# Mutations in a nanobody against a Mucilaginibacter DUF3347 protein

The target is a DUF3347 domain-containing protein from Mucilaginibacter.

Target sequence, possibly a single domain: MLKNKTILFALLVTLCTLNLRAQNHGSKNNIDTLVNSYMAIKSALIANNGTAAHYKANEMFNILKSQPDKGLSKDQRKVLIDYIDRLLDDGRLINESTDADEQRVHFATLSKNMYHLLKGLKANTYPIYEQYCPMKKTYWLSKKKVIENPYYNDYSKMLNCGNVTETLAPAK

Starting nanobody, numbered sequentially like the target: QVQLVESGGGLVQAEGSLRLSCLVSGDTSGADGMGWYRQAPGKQREFVARIISEKLILYADSVRGRFTISKDNSKKTLYLQMGSLQPEDTAVYYCRLYKGKDYWGQGTQVTVSS

Backbone model:
Amino acid sequence: MLKNKTILFALLVTLCTLNLRAQNHGSKNNIDTLVNSYMAIKSALIANNGTAAHYKANEMFNILKSQPDKGLSKDQRKVLIDYIDRLLDDGRLINESTDADEQRVHFATLSKNMYHLLKGLKANTYPIYEQYCPMKKTYWLSKKKVIENPYYNDYSKMLNCGNVTETLAPAK
Amino acid sequence: QVQLVESGGGLVQAEGSLRLSCLVSGDTSGADGMGWYRQAPGKQREFVARIISEKLILYADSVRGRFTISKDNSKKTLYLQMGSLQPEDTAVYYCRLYKGKDYWGQGTQVTVSS
């Protein structure tokens, strides 16, 4: 009884402080929010969960439809203008399916467009790794150097197929 | 098939105003925003404005504060209200829609005299 109430109170306080920090990151982290939504789609595909990927793609689509240009410089806004329609199309196509294999076709295109966006923006606040699997001939992005291939299910022995091909260094 | 037809161009004096219209026909389901581009003689086509949602309207810096993009879904029409026009705004203005690829209208000429 007392132990459970203590654990629940500590979890609630932790959730409140985490939520406050997320809220205080503000508009300067609009690109981080977009990157995180991309990573959530990737995680769903690693888990071979087309239903989760469908919902996470809808979240990314809504983020793109909000104010993703807030806080961007003039030159950065030009880069966003060049890629936002492609990213919206990629998100919609993943969202229109619950079949992970169909979604992976569009995720490959999304990964390419996201790479070009992030490389042009130079606004990521942490390293982002471009990764490549020669068996699938496809790219993806990760926050970690560890390979978790989104083009196979997570119980496949090919989950670790890939290598880092480029690091998008954080903005200073 | 998506078709786009621009209208409302013409000759106007500097500091004047024009309203361009783009009538959209065909299946626009899955389309991700609509916009205006322009091309002056001897120059590359350049972005002017795009409306993606009520919360996301993008303008080229050269037109921000002078031009307003809007759409009327009931009339299937995209608008560009152009104010404080200058001679450098002289161009052919194109309506654009993206649905897996770019769809363009035929363009409408806007000429701003000094």
């Amino acid at each position: 009884m007392l132990k459970n109430k203590t654990i629940l109170f500590a979890l609630l306080v932790t959730l409140c402080t985490l939520n406050l920090r997320a809220q205080n990151h503000g508009s300067k982290n609009n690109i981080d929010t977009l990157v995180n939504s991309y990573m959530a789609i990737k995680s769903a595909l690693i888990a071979n969960n087309g239903t989760a990927a469908h919902y996470k793609a809808n979240e990314m689509f809504n983020i793109l439809k909000s104010q993703p240009d807030k806080g961007l410089s003039k030159d950065q806004r030009k880069v966003l203008i060049d890629y936002i329609d492609r990213l919206l199309d990629d998100g919609r196509l993943i969202n229109e399916s619950t079949d992970a294999d169909e979604q992976r076709v569009h995720f490959a295109t999304l990964s390419k467009n996201m790479y070009h966006l992030l490389k042009g923006l130079k606004a990521n606040t942490y390293p982002i790794y471009e990764q490549y699997c020669p068996m699938k001939k496809t790219y993806w992005l990760s926050k970690k150097k560890v390979i978790e291939n989104p083009y196979y299910n997570d119980y496949s022995k090919m989950l670790n197929c890939g290598n880092v091909t480029e690091t998008l260094a954080p903005a200073k | 098939q998506v078709q786009l037809v621009e209208s409302g161009g013409g000759l106007v004096q500097a500091e004047g105003s024009l309203r361009l219209s783009c009538l959209v026909s065909g299946d626009t389901s899955g389309a991700d925003g609509m916009g205006w581009y322009r091309q002056a003689p001897g120059k590359q086509r350049e972005f002017v404005a795009r409306i993606i949602s009520e919360k996301l309207i993008l303008y080229a810096d050269s037109v921000r504060g002078r031009f307003t993009i809007s759409k009327d879904n009931s009339k299937k029409t995209l608008y560009l209200q152009m104010g404080s026009l200058q001679p450098e705004d002289t161009a052919v203005y194109y309506c654009r829609l993206y649905k897996g690829k770019d769809y363009w209208g035929q363009g409408t000429q806007v000429t701003v005299s000094s």

All structures here are computed, and the binding outcomes are predicted from them rather than measured.

## K55I

Binder Lys55, in CDR2, only grazes target Lys65, Ser66 and Gln67. With K55I, predicted binding stays put. Isoleucine rests against target Ser66, apparently too peripheral a contact to matter. The starting design remains the template, the best design so far, on which each variant is built.

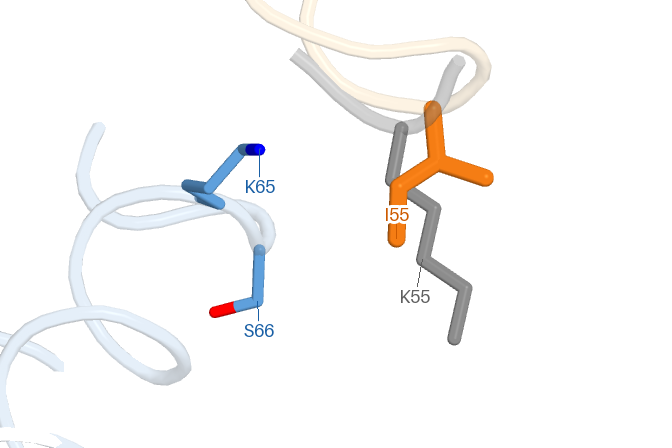
K55I beside target Lys65 and Ser66, with the old side chain gray, the new one orange and target residues blue. Here and below, any dashes link polar atoms that lie close in one sampled model; the text goes by what most predictions agree on, which may be fewer bonds.

## S53Q and L56N

In CDR2, Ser53 hydrogen-bonds to the backbone of target Lys65, and binder Leu56 lies against target Lys65 and Pro68. With both mutations in place, the binder is predicted to underperform the template. No reliable pose emerges. Losing a hydrophobic contact or crowding the serine's site could each be responsible.

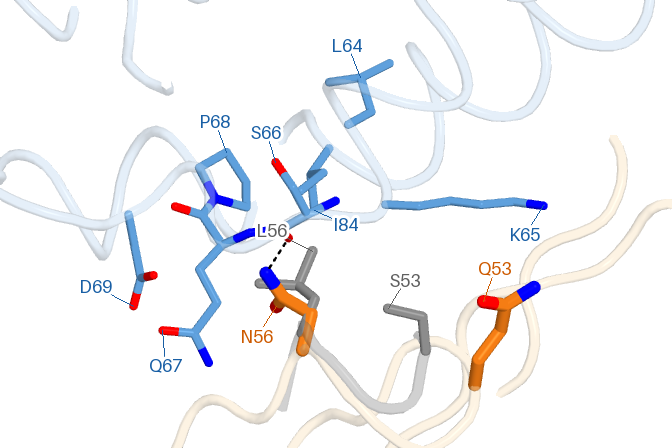
S53Q and L56N near target Lys65, Gln67 and Pro68.

## K55T and L56F

These mutations replace the binder's peripheral Lys55 and its Leu56, which touches target Lys65 and Pro68. In the prediction, the variant looks like a better binder than the template, and it takes over that role.

Phe56 keeps the leucine's contacts and extends to target Gln67, Asp69 and Ile84. Backbone hydrogen bonds link binder Thr55 to target Gln67 and binder Tyr59 to target Arg77. The broad ring probably fills the space between target loop and helix more fully, although neither mutation is tested alone.

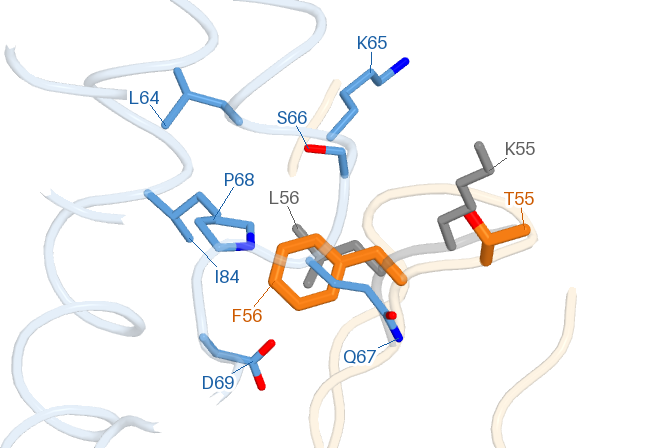
K55T and L56F with the target's Lys65 to Asp69 stretch and Ile84.

## D32G and S53D

Asp32, in CDR1, touches target Leu88 and forms a salt bridge with target Arg92, while binder Ser53 bonds to the target's Lys65 backbone. With D32G and S53D, predicted binding goes down.

Gly32 has no lasting contact, and binder Phe56 loses target Asp69. Binder Asp53 gains a salt bridge to target Lys65, and binder Gly33 a backbone hydrogen bond to target Asp85, but these seem insufficient compensation.

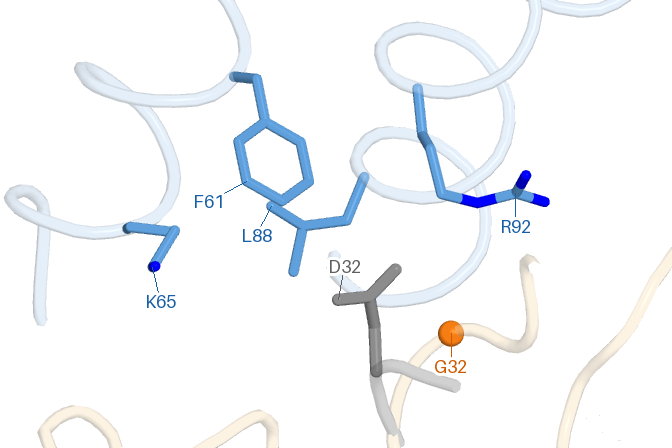
D32G near target Lys65, Leu88 and Arg92.

## G33N and F56Q

Gly33, in CDR1, brushes target Asp85, while binder Phe56 covers the target's Pro68 loop and Ile84. With G33N and F56Q in place, the binder is expected to fall far short of the template. Its placement is too uncertain to show contacts. Loss of the ring or crowding at the glycine's site may be the cause.

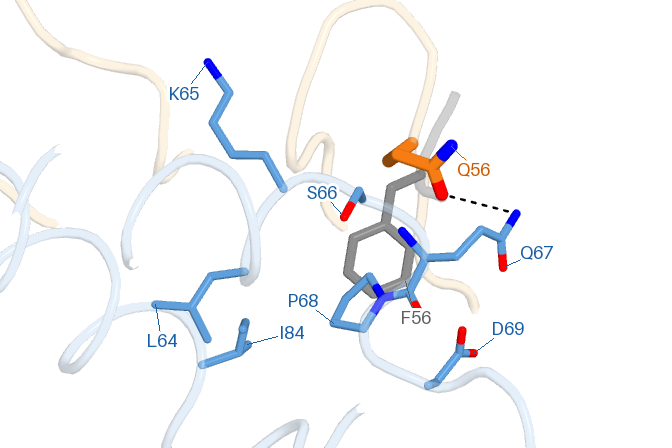
F56Q against target Lys65, Pro68, Asp69 and Ile84.

## R50Q and I52D

In CDR2, Arg50 forms a salt bridge with target Asp85 and a hydrogen bond to the target's Ile81 backbone. Binder Ile52 contacts target Lys65, Ile84 and Leu88. As modelled, the variant looks like a far worse binder than the template, with no dependable pose. The pair removes a positive partner for an acid and puts a charge against a largely hydrophobic patch, both plausibly costly.

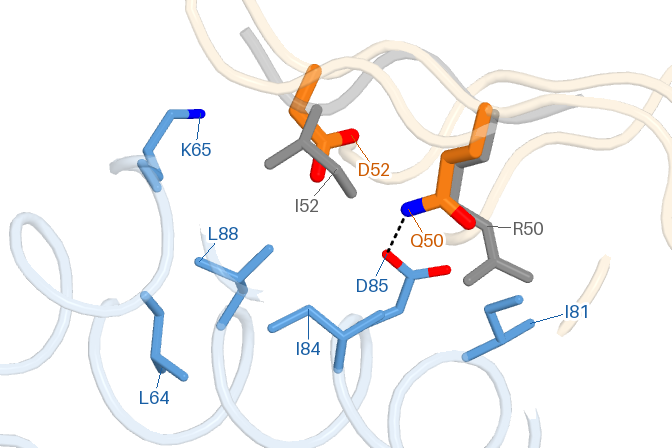
R50Q and I52D near target Ile81, Ile84, Asp85 and Leu88.

## M34L

Met34, in CDR1, makes no persistent contact with the target. With M34L, predicted binding goes up, and the mutation joins the template. Leucine makes no persistent contact either, so the contacts do not explain the gain. An effect on the nanobody's internal packing is possible.

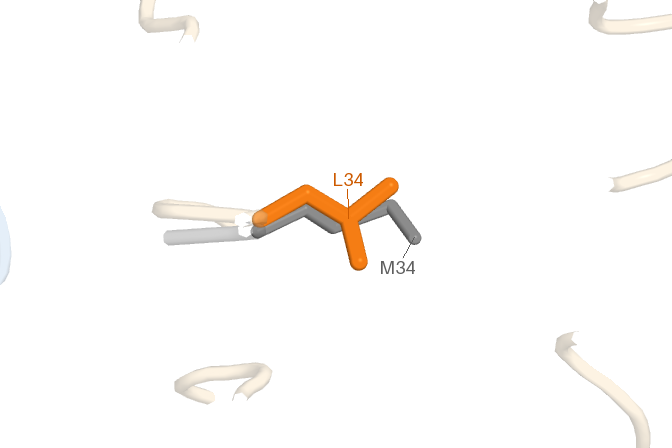
M34L, with no target residue near enough to be drawn.

## D32N and S53T

In the current template, Asp32 touches target Leu88, and its salt bridge is now with target Lys65. Binder Ser53 lies against that lysine and bonds to its backbone. With D32N and S53T in place, the binder is predicted to outbind the template, and both are carried forward.

Asn32 contacts target Asp85 and Leu88, while binder Thr53 stays against the lysine without the hydrogen bond. The binder also recovers contacts missing from the M34L model, Thr55 with target Gln67 and Phe56 with target Ile84. A neutral amide may sit more easily than an acid beside Asp85, but the credit cannot be divided between the mutations.

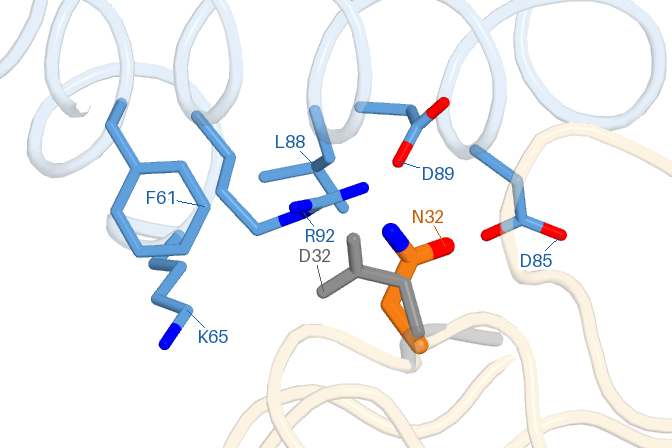
D32N among target Lys65, Asp85, Leu88 and Arg92.

## G33V and F56G

Binder Gly33 lies at the edge of target Asp85, and binder Phe56 spans the target's Pro68 loop and Ile84. The G33V and F56G variant looks, by prediction, like a far worse binder than the template. It has no trustworthy pose. Removing the ring probably leaves a gap, and the branched valine may add a clash.

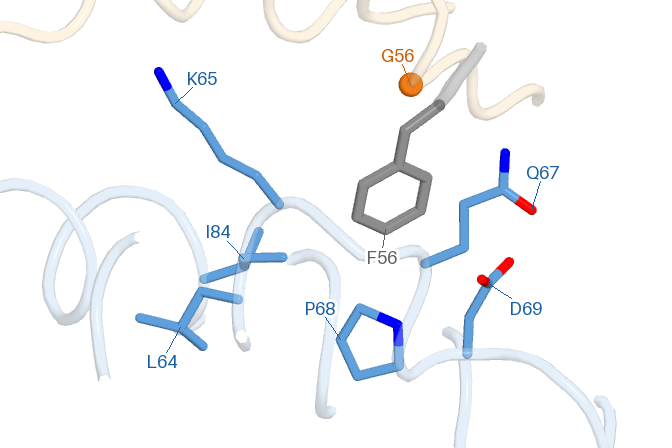
F56G laid onto the template's pose, near target Lys65, Pro68 and Ile84.

## Y98R and K99L

In CDR3, Tyr98 rests on target Asp85, Arg86 and Asp89, whereas binder Lys99 has no stable contact. With Y98R and K99L, computed binding stays about level, and the template is kept.

Arg98 retains the tyrosine's partners and adds a salt bridge to target Asp89. Binder Leu99 skims target Asp89 and Arg92, and binder Arg96 settles against target Asp85. The new salt bridge may do little more than repay the cost of stripping water from its charges.

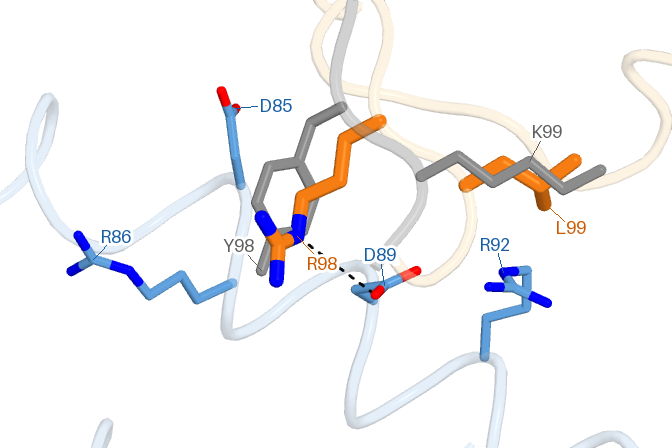
Y98R and K99L beside target Asp85, Arg86, Asp89 and Arg92.

## K99L

Here the binder's Lys99, which lacks a regular target partner, is replaced alone. With K99L in place, the binder is predicted to match the template, which stays unchanged. Leucine again only skims target Asp89 and Arg92. This suggests that Y98R is also roughly neutral in the preceding pair.

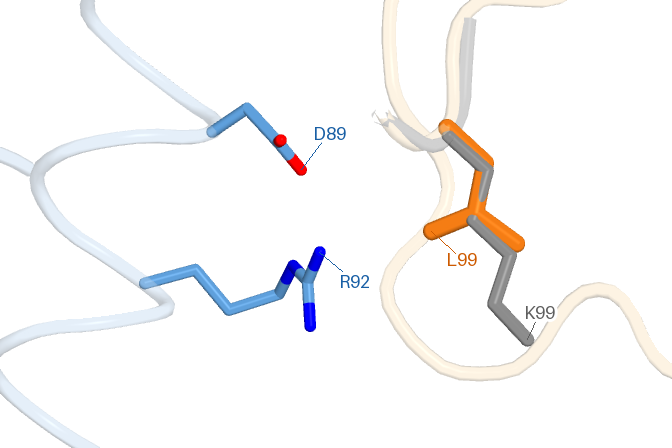
K99L near target Asp89 and Arg92.

## I52F and F56Y

Binder Ile52 and Phe56 both touch target Ile84, and the ring also covers the target's Pro68 loop. In the model, this variant looks like a worse binder than the template.

Phe52 still reaches target Ile84, but Tyr56 loses it while gaining a hydrogen bond to target Asp69. Binder Thr53 and Thr55 lose their contacts, although binder Gly33 gains a backbone bond to target Asp85. The added bulk may displace CDR2.

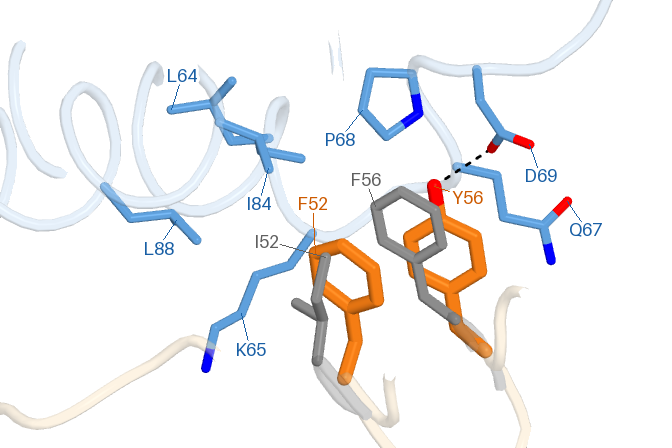
I52F and F56Y near target Pro68, Asp69, Ile84 and Leu88.

## L58G

Leu58, in CDR2, sits against target Asp69 and Arg77. With L58G, predicted binding drops sharply, and the binder cannot be placed reliably. As a lone mutation, this points to the leucine as important, whether through its packing or because glycine loosens the backbone.

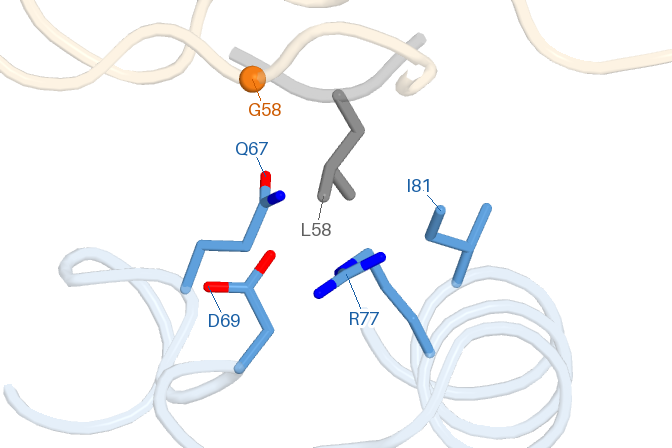
L58G beside target Asp69, Arg77 and Ile81.

## F56M

Binder Phe56 contacts target Lys65, Gln67, Pro68, Asp69 and Ile84. With F56M in place, the binder is predicted to underperform the template by a wide margin.

Methionine no longer reaches target Asp69 or Ile84, and binder Thr55 loses its backbone bond to target Gln67. Hydrophobicity alone thus seems insufficient, and the site probably favors the breadth and rigidity of a ring.

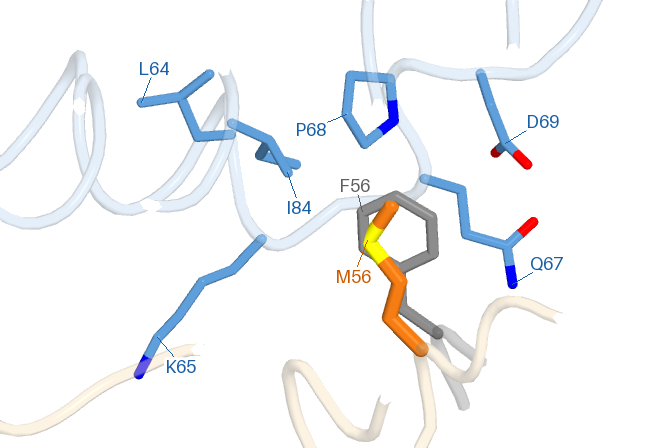
F56M with target Lys65, Gln67, Pro68, Asp69 and Ile84.

## G30I and R50Y

The backbone of Gly30, in CDR1, hydrogen-bonds to target Arg92, while binder Arg50 engages target Ile81 and Asp85. The computed G30I and R50Y variant looks like a far worse binder than the template.

Ile30 holds no steady contact, and Tyr50 lies on target Ile84 and Asp85 without the arginine's polar bonds. Binder Asn32 shifts from target Asp85 and Leu88 to target Phe61, and binder Ile52 replaces Thr53 against target Lys65. Binder Arg96 also nears the like-charged target Arg86. Lost polar anchors probably contribute, though either mutation could dominate.

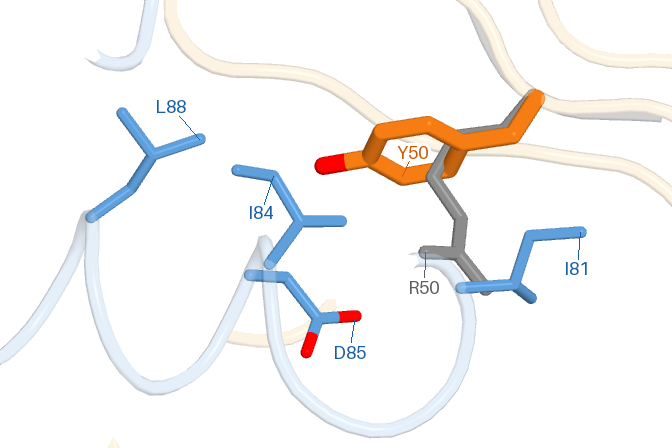
R50Y facing target Ile81, Ile84, Asp85 and Leu88.

## E54A and K99L

Neither Glu54 in CDR2 nor Lys99 in CDR3 touches the target consistently. With E54A and K99L, predicted binding stays put, and neither is adopted. Ala54 remains unengaged, Leu99 grazes target Asp89 and Arg92, and binder Gly33 gains a backbone bond to target Asp85. Both side chains appear peripheral.

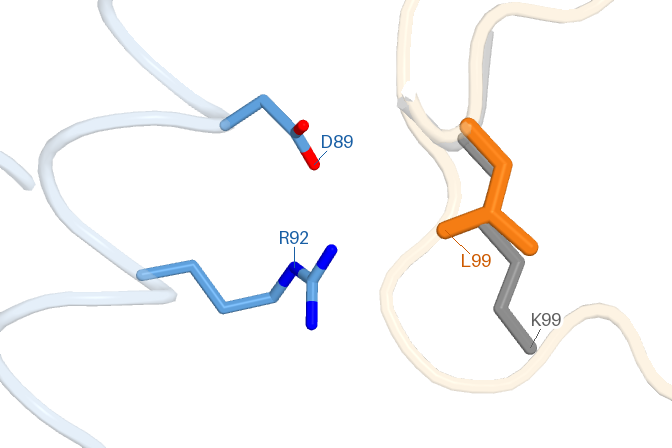
K99L alongside target Asp89 and Arg92.

## Y98H

Binder Tyr98 lies across target Asp85, Arg86 and Asp89. With Y98H in place, the binder is expected to underperform the template. Histidine keeps the aspartates but loses target Arg86. Since tyrosine and arginine both cover it and fare similarly, reach may matter more here than aromaticity.

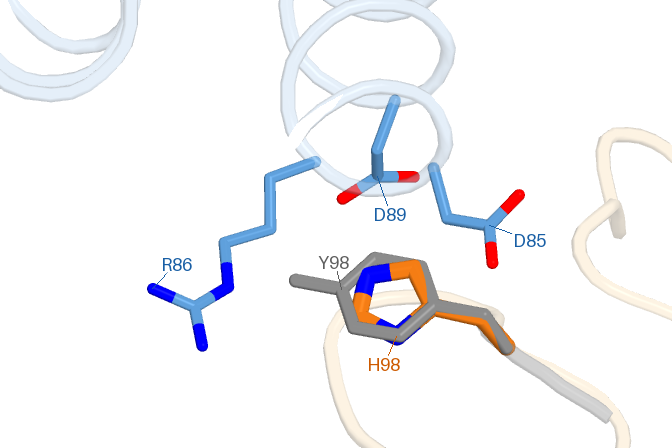
Y98H against target Asp85, Arg86 and Asp89.

## D32N, M34L, S53T, K55T and L56F together

The best design carries these five mutations. It is predicted to bind far better than the starting nanobody, with moderate confidence in the modelled interface.

Final sequence: QVQLVESGGGLVQAEGSLRLSCLVSGDTSGANGLGWYRQAPGKQREFVARIITETFILYADSVRGRFTISKDNSKKTLYLQMGSLQPEDTAVYYCRLYKGKDYWGQGTQVTVSS

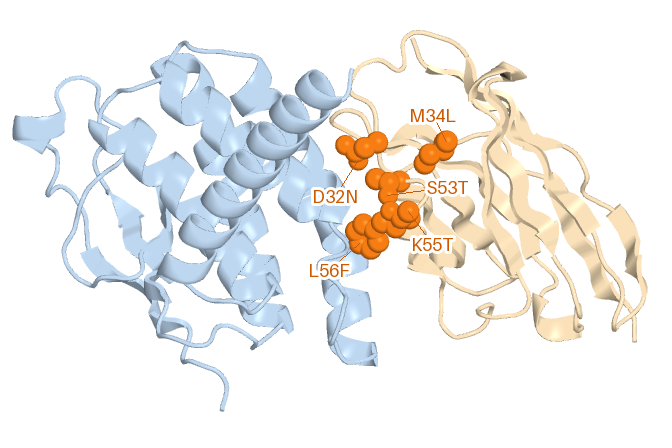
The final complex, with the target pale blue, the binder pale orange and side chains that differ from the start as orange spheres.

The predictions favor a binder that packs CDR2 against the target's Pro68 loop and the neighboring helix. Single mutations give the clearest support to phenylalanine at binder position 56, reaching target Ile84, and leucine at 58, against target Asp69 and Arg77. They also favor a long side chain, tyrosine or arginine, at 98 and leucine at the noncontacting position 34.

Paired mutations suggest keeping the binder's positive Arg50 opposite target Asp85, along with aliphatic Ile52, neutral Asn32, threonines at 53 and 55, and glycines at 30 and 33. Binder positions 54 and 99 tolerate the changes tried. Untested contacts include binder Phe47 on target Ile81, and salt bridges from binder Asp61 to target Lys74 and Arg77 and from binder Arg96 to target Asp85.

The predictions disfavor losing the ring at binder position 56, removing the side chain at 58 or shortening it at 98. Less certainly, they argue against giving up the charge at 50 or placing acids at 52 and 53.